The starting design was a nanobody set against bacterial L-rhamnose mutarotase. Its CDR3 reached into a hydrophobic patch formed by strands and helices of the target, while CDR1, CDR2 and part of the framework lay along a neighbouring loop. All structures and binding outcomes described here were computed, not measured.

Target sequence: MSLEVVAFKMQLNPGQSAEYKRRHDDIWPELSQALRDAGVIDYSIHLDDETNTLFAVMKRKTNHGLDELSNTDLMQRWWAHMADIMQTNPDNVPISTPLTNLFEL

Starting nanobody: QLQLQESGPGLVKPSETLSLTCTVSGGVSIKGGAYWGWIRQPPGKGLEWIGHIYYTGTAVYEPSLENRVTISVDTSKNQFSLKLSSVTAADTAVYYCAREGAFGAFDHRGQGTLVTVSS

Modelled complex:
């Protein structure tokens, strides 16, 4: 099955980097498994402290199940759990912007 | 099932404003938890992100285009639109409207419409 690498950015609230890291260090085991089951192979999130911009890079199957995961109670509960420390839409989905892929070794 | 359809003039004169509308249909409301975006593909080049809008009116634009682009939403018509001012031949492209998913990827897009900038 084909794989793809995508990147996107999100916005962390000022002063929340340690809390963001702590919550992801304590990621719910069922969410971690659900991401893998949806076809996520690798996923990393990085912070630019100057702008509070979160940069995400994800490797996943091209036939991934992330749209289905996004509609689950599990994913929605995680987004609600995170919504107080980052910028979200009114329904708690993180505001995200796709990034252009310019190079892959 | 979600359907997106671009409409607007296929020919625009240099220095004028390119204007397109995307109609969202198939039983899907633009007032969802998604972003509604515009992308384009110039001849012989890859896809270029122009920007997106949330249904409440908040828009984000590609920085290099920010001073020429406006994206608007009309929830009563289930539509969103693109205006790109001061066009040149470099703006000739196939323009697509799209829904952007929660993880920053386009999960659905229209068929595309060619817009040619020509004197």
């Amino acid at each position: 099955m084909s794989l793809e690498v995508v990147a996107f950015k999100m916005q962390l609230n000022p002063g929340q980097s340690a809390e963001y890291k702590r919550r992801h260090d304590d990621i719910w085991p069922e969410l971690s498994q659900a991401l893998r089951d949806a076809g996520v192979i690798d996923y990393s999130i990085h912070l630019d402290d100057e702008t509070n911009t979160l940069f995400a890079v994800m490797k996943r199957k091209t036939n991934h199940g992330l749209d289905e995961l996004s509609n689950t109670d599990l994913m929605q509960r995680w987004w609600a759990h995170m919504a107080d420390i980052m910028q979200t839409n009114p329904d708690n989905v993180p505001i995200s912007t796709p990034l252009t892929n310019l190079f892959e070794l | 099932q979600l359907q997106l359809q671009e409409s607007g003039p296929g020919l625009v004169k240099p220095s004028e404003t390119l204007s397109l509308t995307c109609t969202v249909s198939g039983g899907v409301s633009i007032k969802g938890g998604a972003y509604w975006g515009w992308i384009r593909q110039p001849p012989g080049k890859g896809l270029e992100w122009i920007g997106h809008i949330y249904y409440t009116g908040t828009a984000v634009y590609e920085p290099s285009l920010e001073n020429r682009v406006t994206i608007s939403v009309d929830t009563s018509k289930n539509q969103f639109s693109l205006k790109l001012s001061s066009v040149t031949a470099a703006d000739t492209a196939v323009y697509y409207c799209a829904r952007e998913g929660a993880f920053g990827a386009f999960d659905h897009r229209g068929q595309g419409t060619l817009v040619t900038v020509s004197s």

Residues are numbered sequentially along each chain, not by an antibody scheme. The binder's Phe103 rested against target Phe8, Met58, Leu66 and Trp79, and its Tyr35, Trp49, His52 and Tyr54 met the target loop between Asn89 and Pro98. Each round tested mutations on the parent sequence, the best design up to that point.

The first round combined Gly101His and Ala105Asp in CDR3 and came out level in the prediction. Both original residues had only grazed the target. His101 hydrogen-bonded to target Arg60 and lay against His64, Leu66 and Asp67, while binder Asp105 reached target Val6. The added contacts brought no evident benefit, and the starting design was retained.

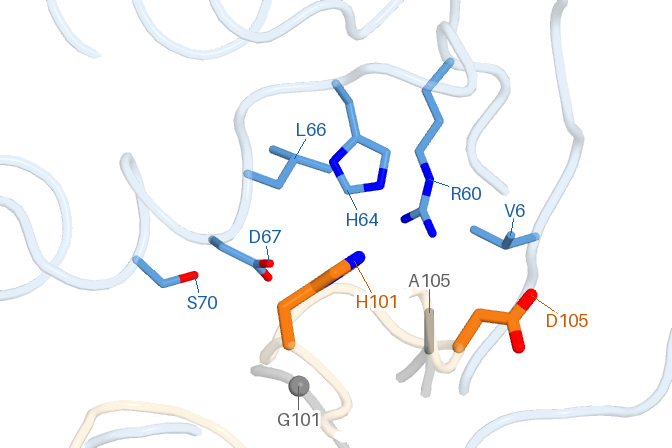
Gly101His and Ala105Asp near target Val6, Arg60, His64, Leu66 and Asp67, with old side chains gray, new ones orange and target residues blue. Here and below, any dashes link polar atoms that lie close in one sampled model; the description keeps to bonds found in a majority of the models.

Phe103Leu, in CDR3, left predicted binding about the same. The smaller side chain kept target Leu66 but gave up Phe8, Met58 and Trp79. New CDR2 contacts, including a hydrogen bond from Thr58 to target Asn89, may have compensated. The mutation was not kept.

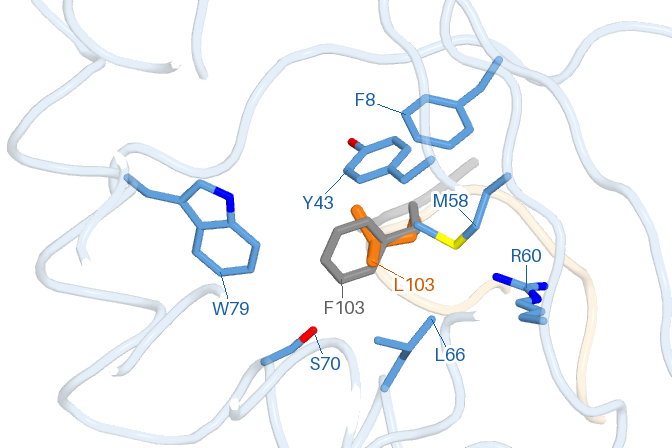
Phe103Leu among target Phe8, Met58, Leu66 and Trp79.

Ala102Met and Ala105Glu, paired in CDR3, were predicted to bind worse and were dropped. Ala102 had rested on target Trp79, and Ala105 had brushed target Arg60. The mutant could not be placed reliably, so its contacts offered no explanation, and neither mutation could be singled out.

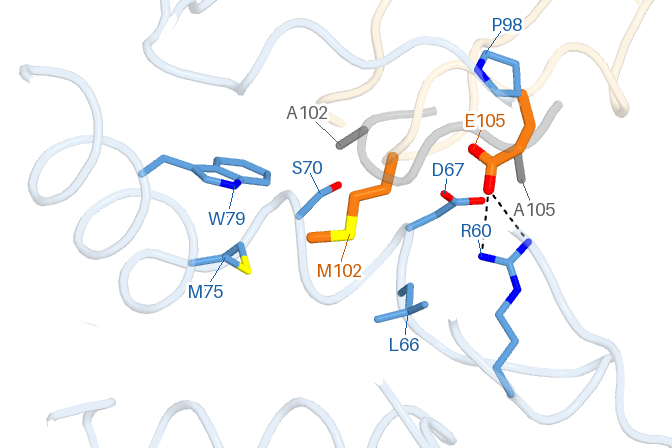
Ala102Met and Ala105Glu with target Arg60, Leu66, Trp79 and Pro98.

In the fourth round, Phe106Tyr came out ahead in the prediction and entered the parent sequence. This CDR3 position made no stable contact with the target before or after. Binder Val60 gained contact with target Thr97, but that had also happened in rounds without improvement, leaving the gain unexplained.

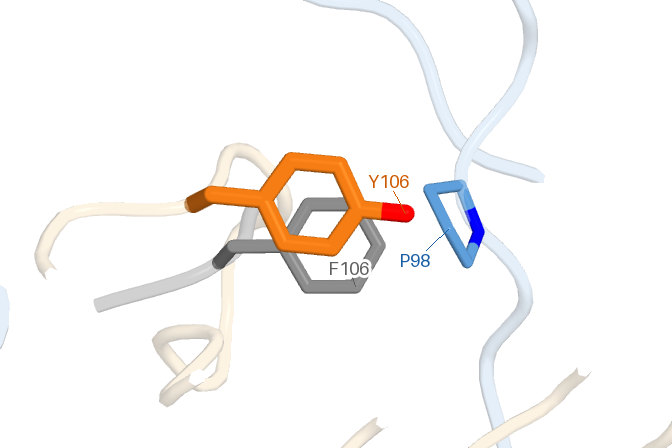
Phe106Tyr beside target Pro98.

Tyr54Phe in CDR2, together with Glu100Gly in CDR3, fell behind in the prediction and was discarded. Phe54 still lay against target Asn89, Asp91 and Val93, but lacked the hydroxyl that had hydrogen-bonded to Asp91. Gly100 lost a marginal contact with target Pro98. Either the missing bond or a more flexible CDR3 could have been responsible.

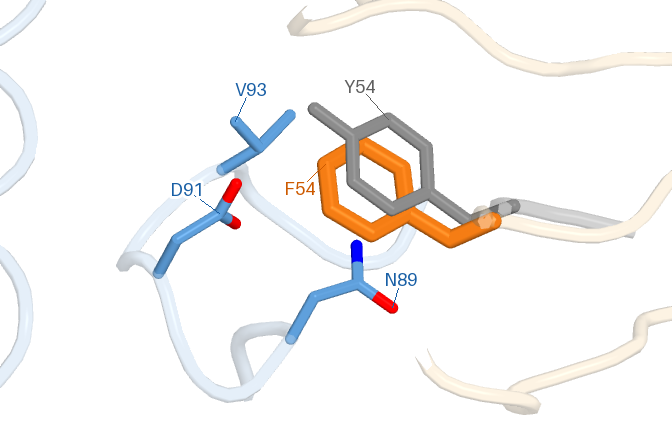
Tyr54Phe with target Asn89, Asp91 and Val93.

With Tyr54Ser alone, the nanobody was predicted to bind far worse. Serine kept neither the ring's packing nor the bond to target Asp91. The pose shifted, and hydrogen bonds from binder Tyr35 and His52 to the target loop were lost. The tyrosine, which was retained, appeared to brace its neighbours against that loop.

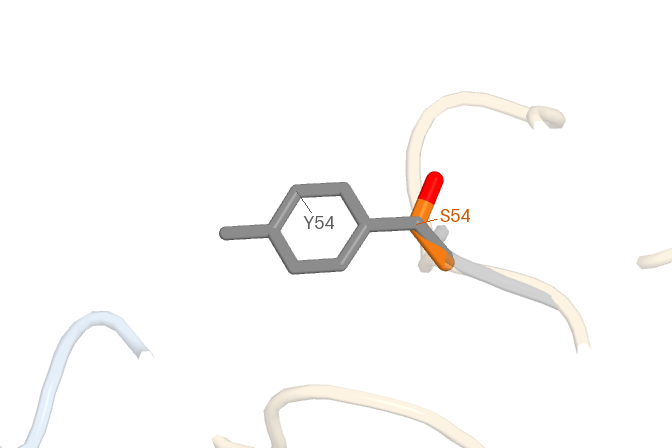
Tyr54Ser, with the old binder superimposed on the new pose.

Phe103Tyr came out far behind in the prediction and was rejected. The phenylalanine had sat among target Phe8, Met58, Leu66, Met75 and Trp79, its backbone bonded to Arg60. A hydroxyl may have been costly to bury in such nonpolar surroundings, although the mutant gave no dependable pose in which to check this.

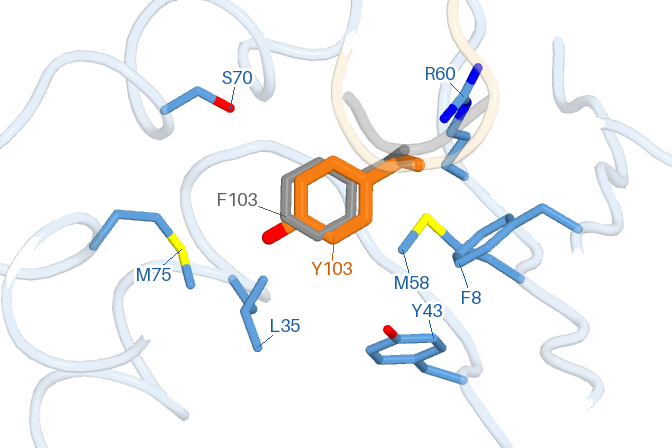
Phe103Tyr with target Phe8, Leu35, Tyr43, Met58 and Met75.

The eighth round introduced Gly33Arg in CDR1, which was predicted to bind better. Where glycine had only skimmed target Asn71, arginine hydrogen-bonded to Asn71 and Gln76 and packed against Gln76 and Val93. Its long stem and polar tip seemed suited to bridging the target's helical surface and loop. It joined the parent sequence.

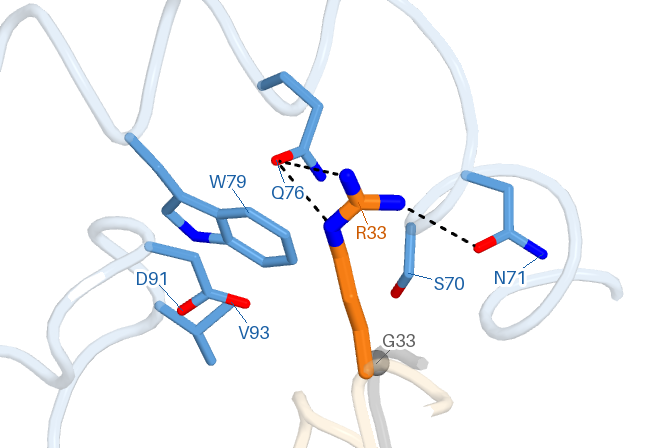
Gly33Arg near target Asn71, Gln76 and Val93.

Combining Arg33Ile with Tyr54Ser put the design behind in the prediction. Ile33 lost the bonds to target Asn71 and Gln76 and met the loop only lightly, while Ser54 made no lasting contact. The pose moved again, and binder Tyr35 lost its hydrogen bonds to the loop. Neither mutation was kept.

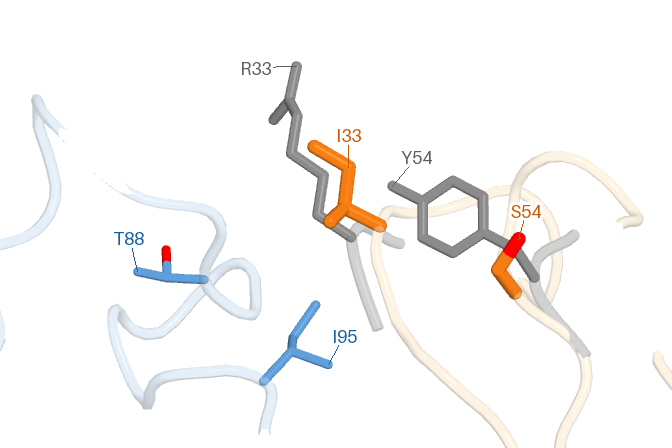
Arg33Ile and Tyr54Ser near target Thr88 and Ile95, with the old binder superimposed on the new pose.

Ala102Asp was predicted to bind far worse. Aspartate stayed against target Trp79, reached Val93 and hydrogen-bonded to Ser70, but the backbone of binder Gly104 lost its bond to target Arg60. Fitting a larger, charged group between hydrophobic residues probably cost more than the new contacts returned, and alanine remained.

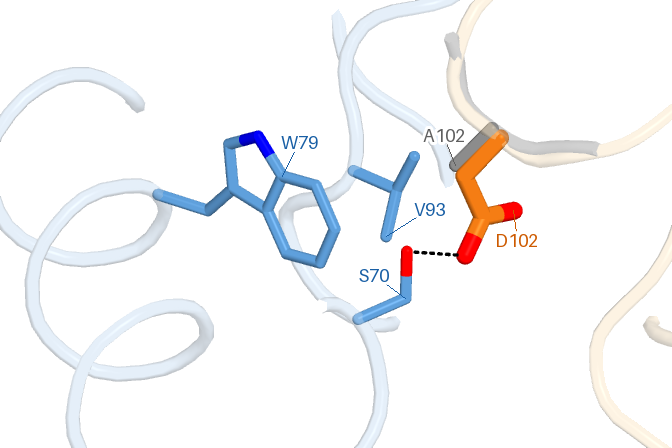
Ala102Asp with target Ser70, Trp79 and Val93.

The CDR3 pair Phe103Trp and Asp107Ser came out ahead in the prediction, and both were carried forward. Tryptophan kept target Met58, Leu66, Met75 and Trp79 and, relative to the parent sequence, exchanged Leu35 for Phe8, Leu69 and Ser70. Ser107 removed a negative charge close to target Asp67. Fuller packing and reduced repulsion were both plausible causes, and this round could not separate them.

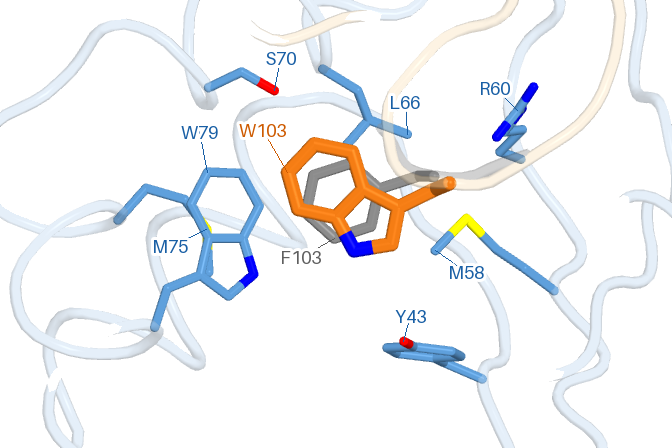
Phe103Trp among target Met58, Leu66, Ser70, Met75 and Trp79.

Next in CDR3, Gly104Gln was predicted to bind worse and was set aside. Glutamine preserved the backbone bond to target Arg60, added one from its side chain to Ser96, and touched Phe8 and Pro98. However, binder Arg33 and Trp103 lost their packing against target Ser70, as did binder Ala105 against target Val6, suggesting that the extra bulk displaced its neighbours.

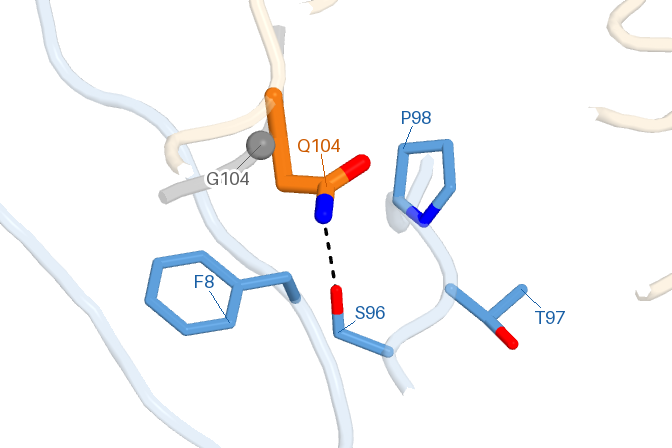
Gly104Gln near target Phe8, Ser96, Thr97 and Pro98.

Arg99His with Ala105Tyr, both in CDR3, made no appreciable difference to the prediction. His99 stayed against target Asp67 without arginine's salt bridge, and Tyr105 met target Val6 as alanine had. Binder Trp103 traded some packing for hydrogen bonds. Gains and losses may have cancelled, and the parent sequence stood.

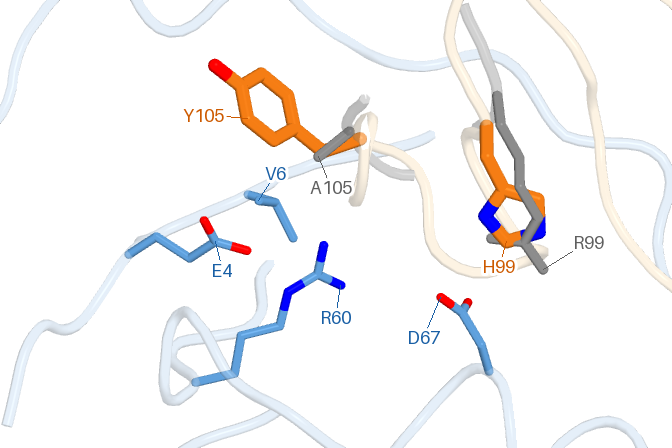
Arg99His and Ala105Tyr with target Glu4, Val6, Arg60 and Asp67.

In CDR2, Thr58Trp and Val60Leu together were predicted to bind better and were adopted. Threonine had scarcely reached the target loop, whereas Trp58 lay against its Asn89, Pro90 and Ile95. Leu60 touched target Thr97 more lightly than valine had. The contacts pointed to the broad indole ring, but neither mutation was tested alone.

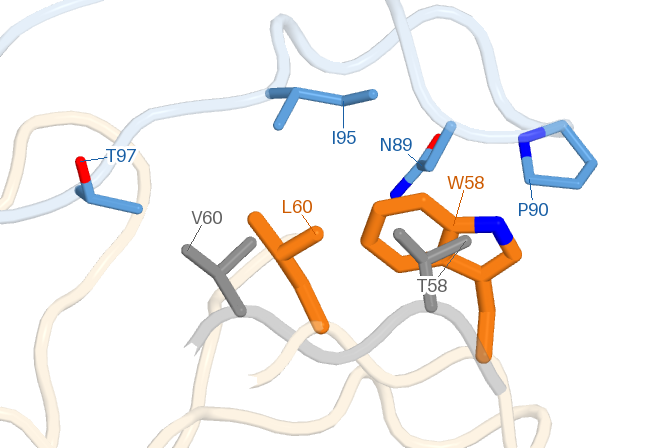
Thr58Trp and Val60Leu along target Asn89, Pro90, Ile95 and Thr97.

Ala102Leu fell far behind in the prediction and was not kept. Leucine packed against target Trp79 and Val93 but lost alanine's backbone bond to Ser96, and binder Arg33 lost bonds to target Ser70, Asn71 and Gln76. Taken with the aspartate and methionine variants, this suggested that position 102 had little room for a larger side chain of either polarity.

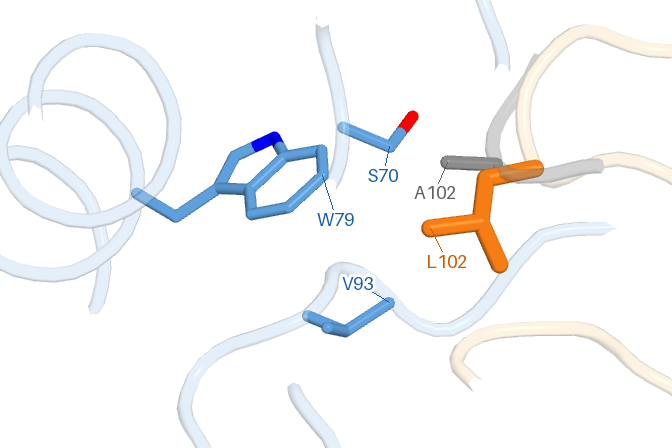
Ala102Leu with target Ser70, Trp79 and Val93.

Leu60Gln in CDR2 came out even with the parent sequence in the prediction. Glutamine settled against target Ile95, which leucine had only brushed, while binder Ala105 lost contact with target Val6. The position seemed to tolerate either side chain, and leucine stayed.

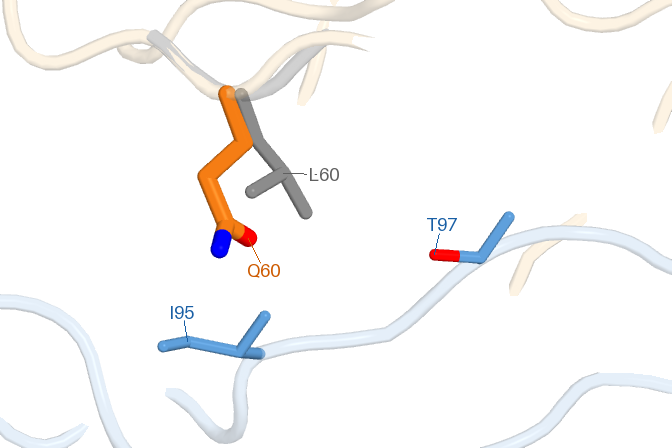
Leu60Gln beside target Ile95 and Thr97.

The best design overall carried Gly33Arg, Thr58Trp, Val60Leu, Phe103Trp, Phe106Tyr and Asp107Ser. It was predicted to bind far better than the starting nanobody, and its interface was modelled with confidence.

Final nanobody: QLQLQESGPGLVKPSETLSLTCTVSGGVSIKGRAYWGWIRQPPGKGLEWIGHIYYTGWALYEPSLENRVTISVDTSKNQFSLKLSSVTAADTAVYYCAREGAWGAYSHRGQGTLVTVSS

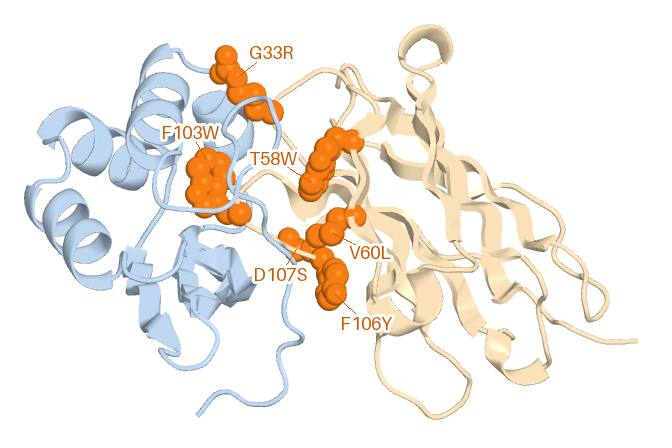
The final complex, with the target pale blue, the binder pale orange and side chains that differ from the start as orange spheres.

Against this target, the predictions favored a hydrophobic side chain at binder position 103, tryptophan in the best design, seated among target Phe8, Met58, Leu66, Met75 and Trp79 and flanked by the binder's small Ala102 and Gly104. Along the target loop they favored aromatic binder residues: Tyr35 and Tyr54 for both packing and hydrogen bonds, and Trp49 and Trp58 for broad contact. Polar binder residues completed the interface, with the long Arg33 reaching target Asn71 and Gln76, Arg99 pairing with target Asp67, and a neutral Ser107 bonding to target Glu4. Tyrosine was preferred at binder position 106, where it eventually met target Pro98, while positions 60 and 105 appeared more permissive. The predictions disfavored enlarging binder positions 102 or 104, placing tyrosine at 103, or removing the ring at 54. Extra contacts at one position were no assurance of better predicted binding, particularly when established contacts were lost elsewhere.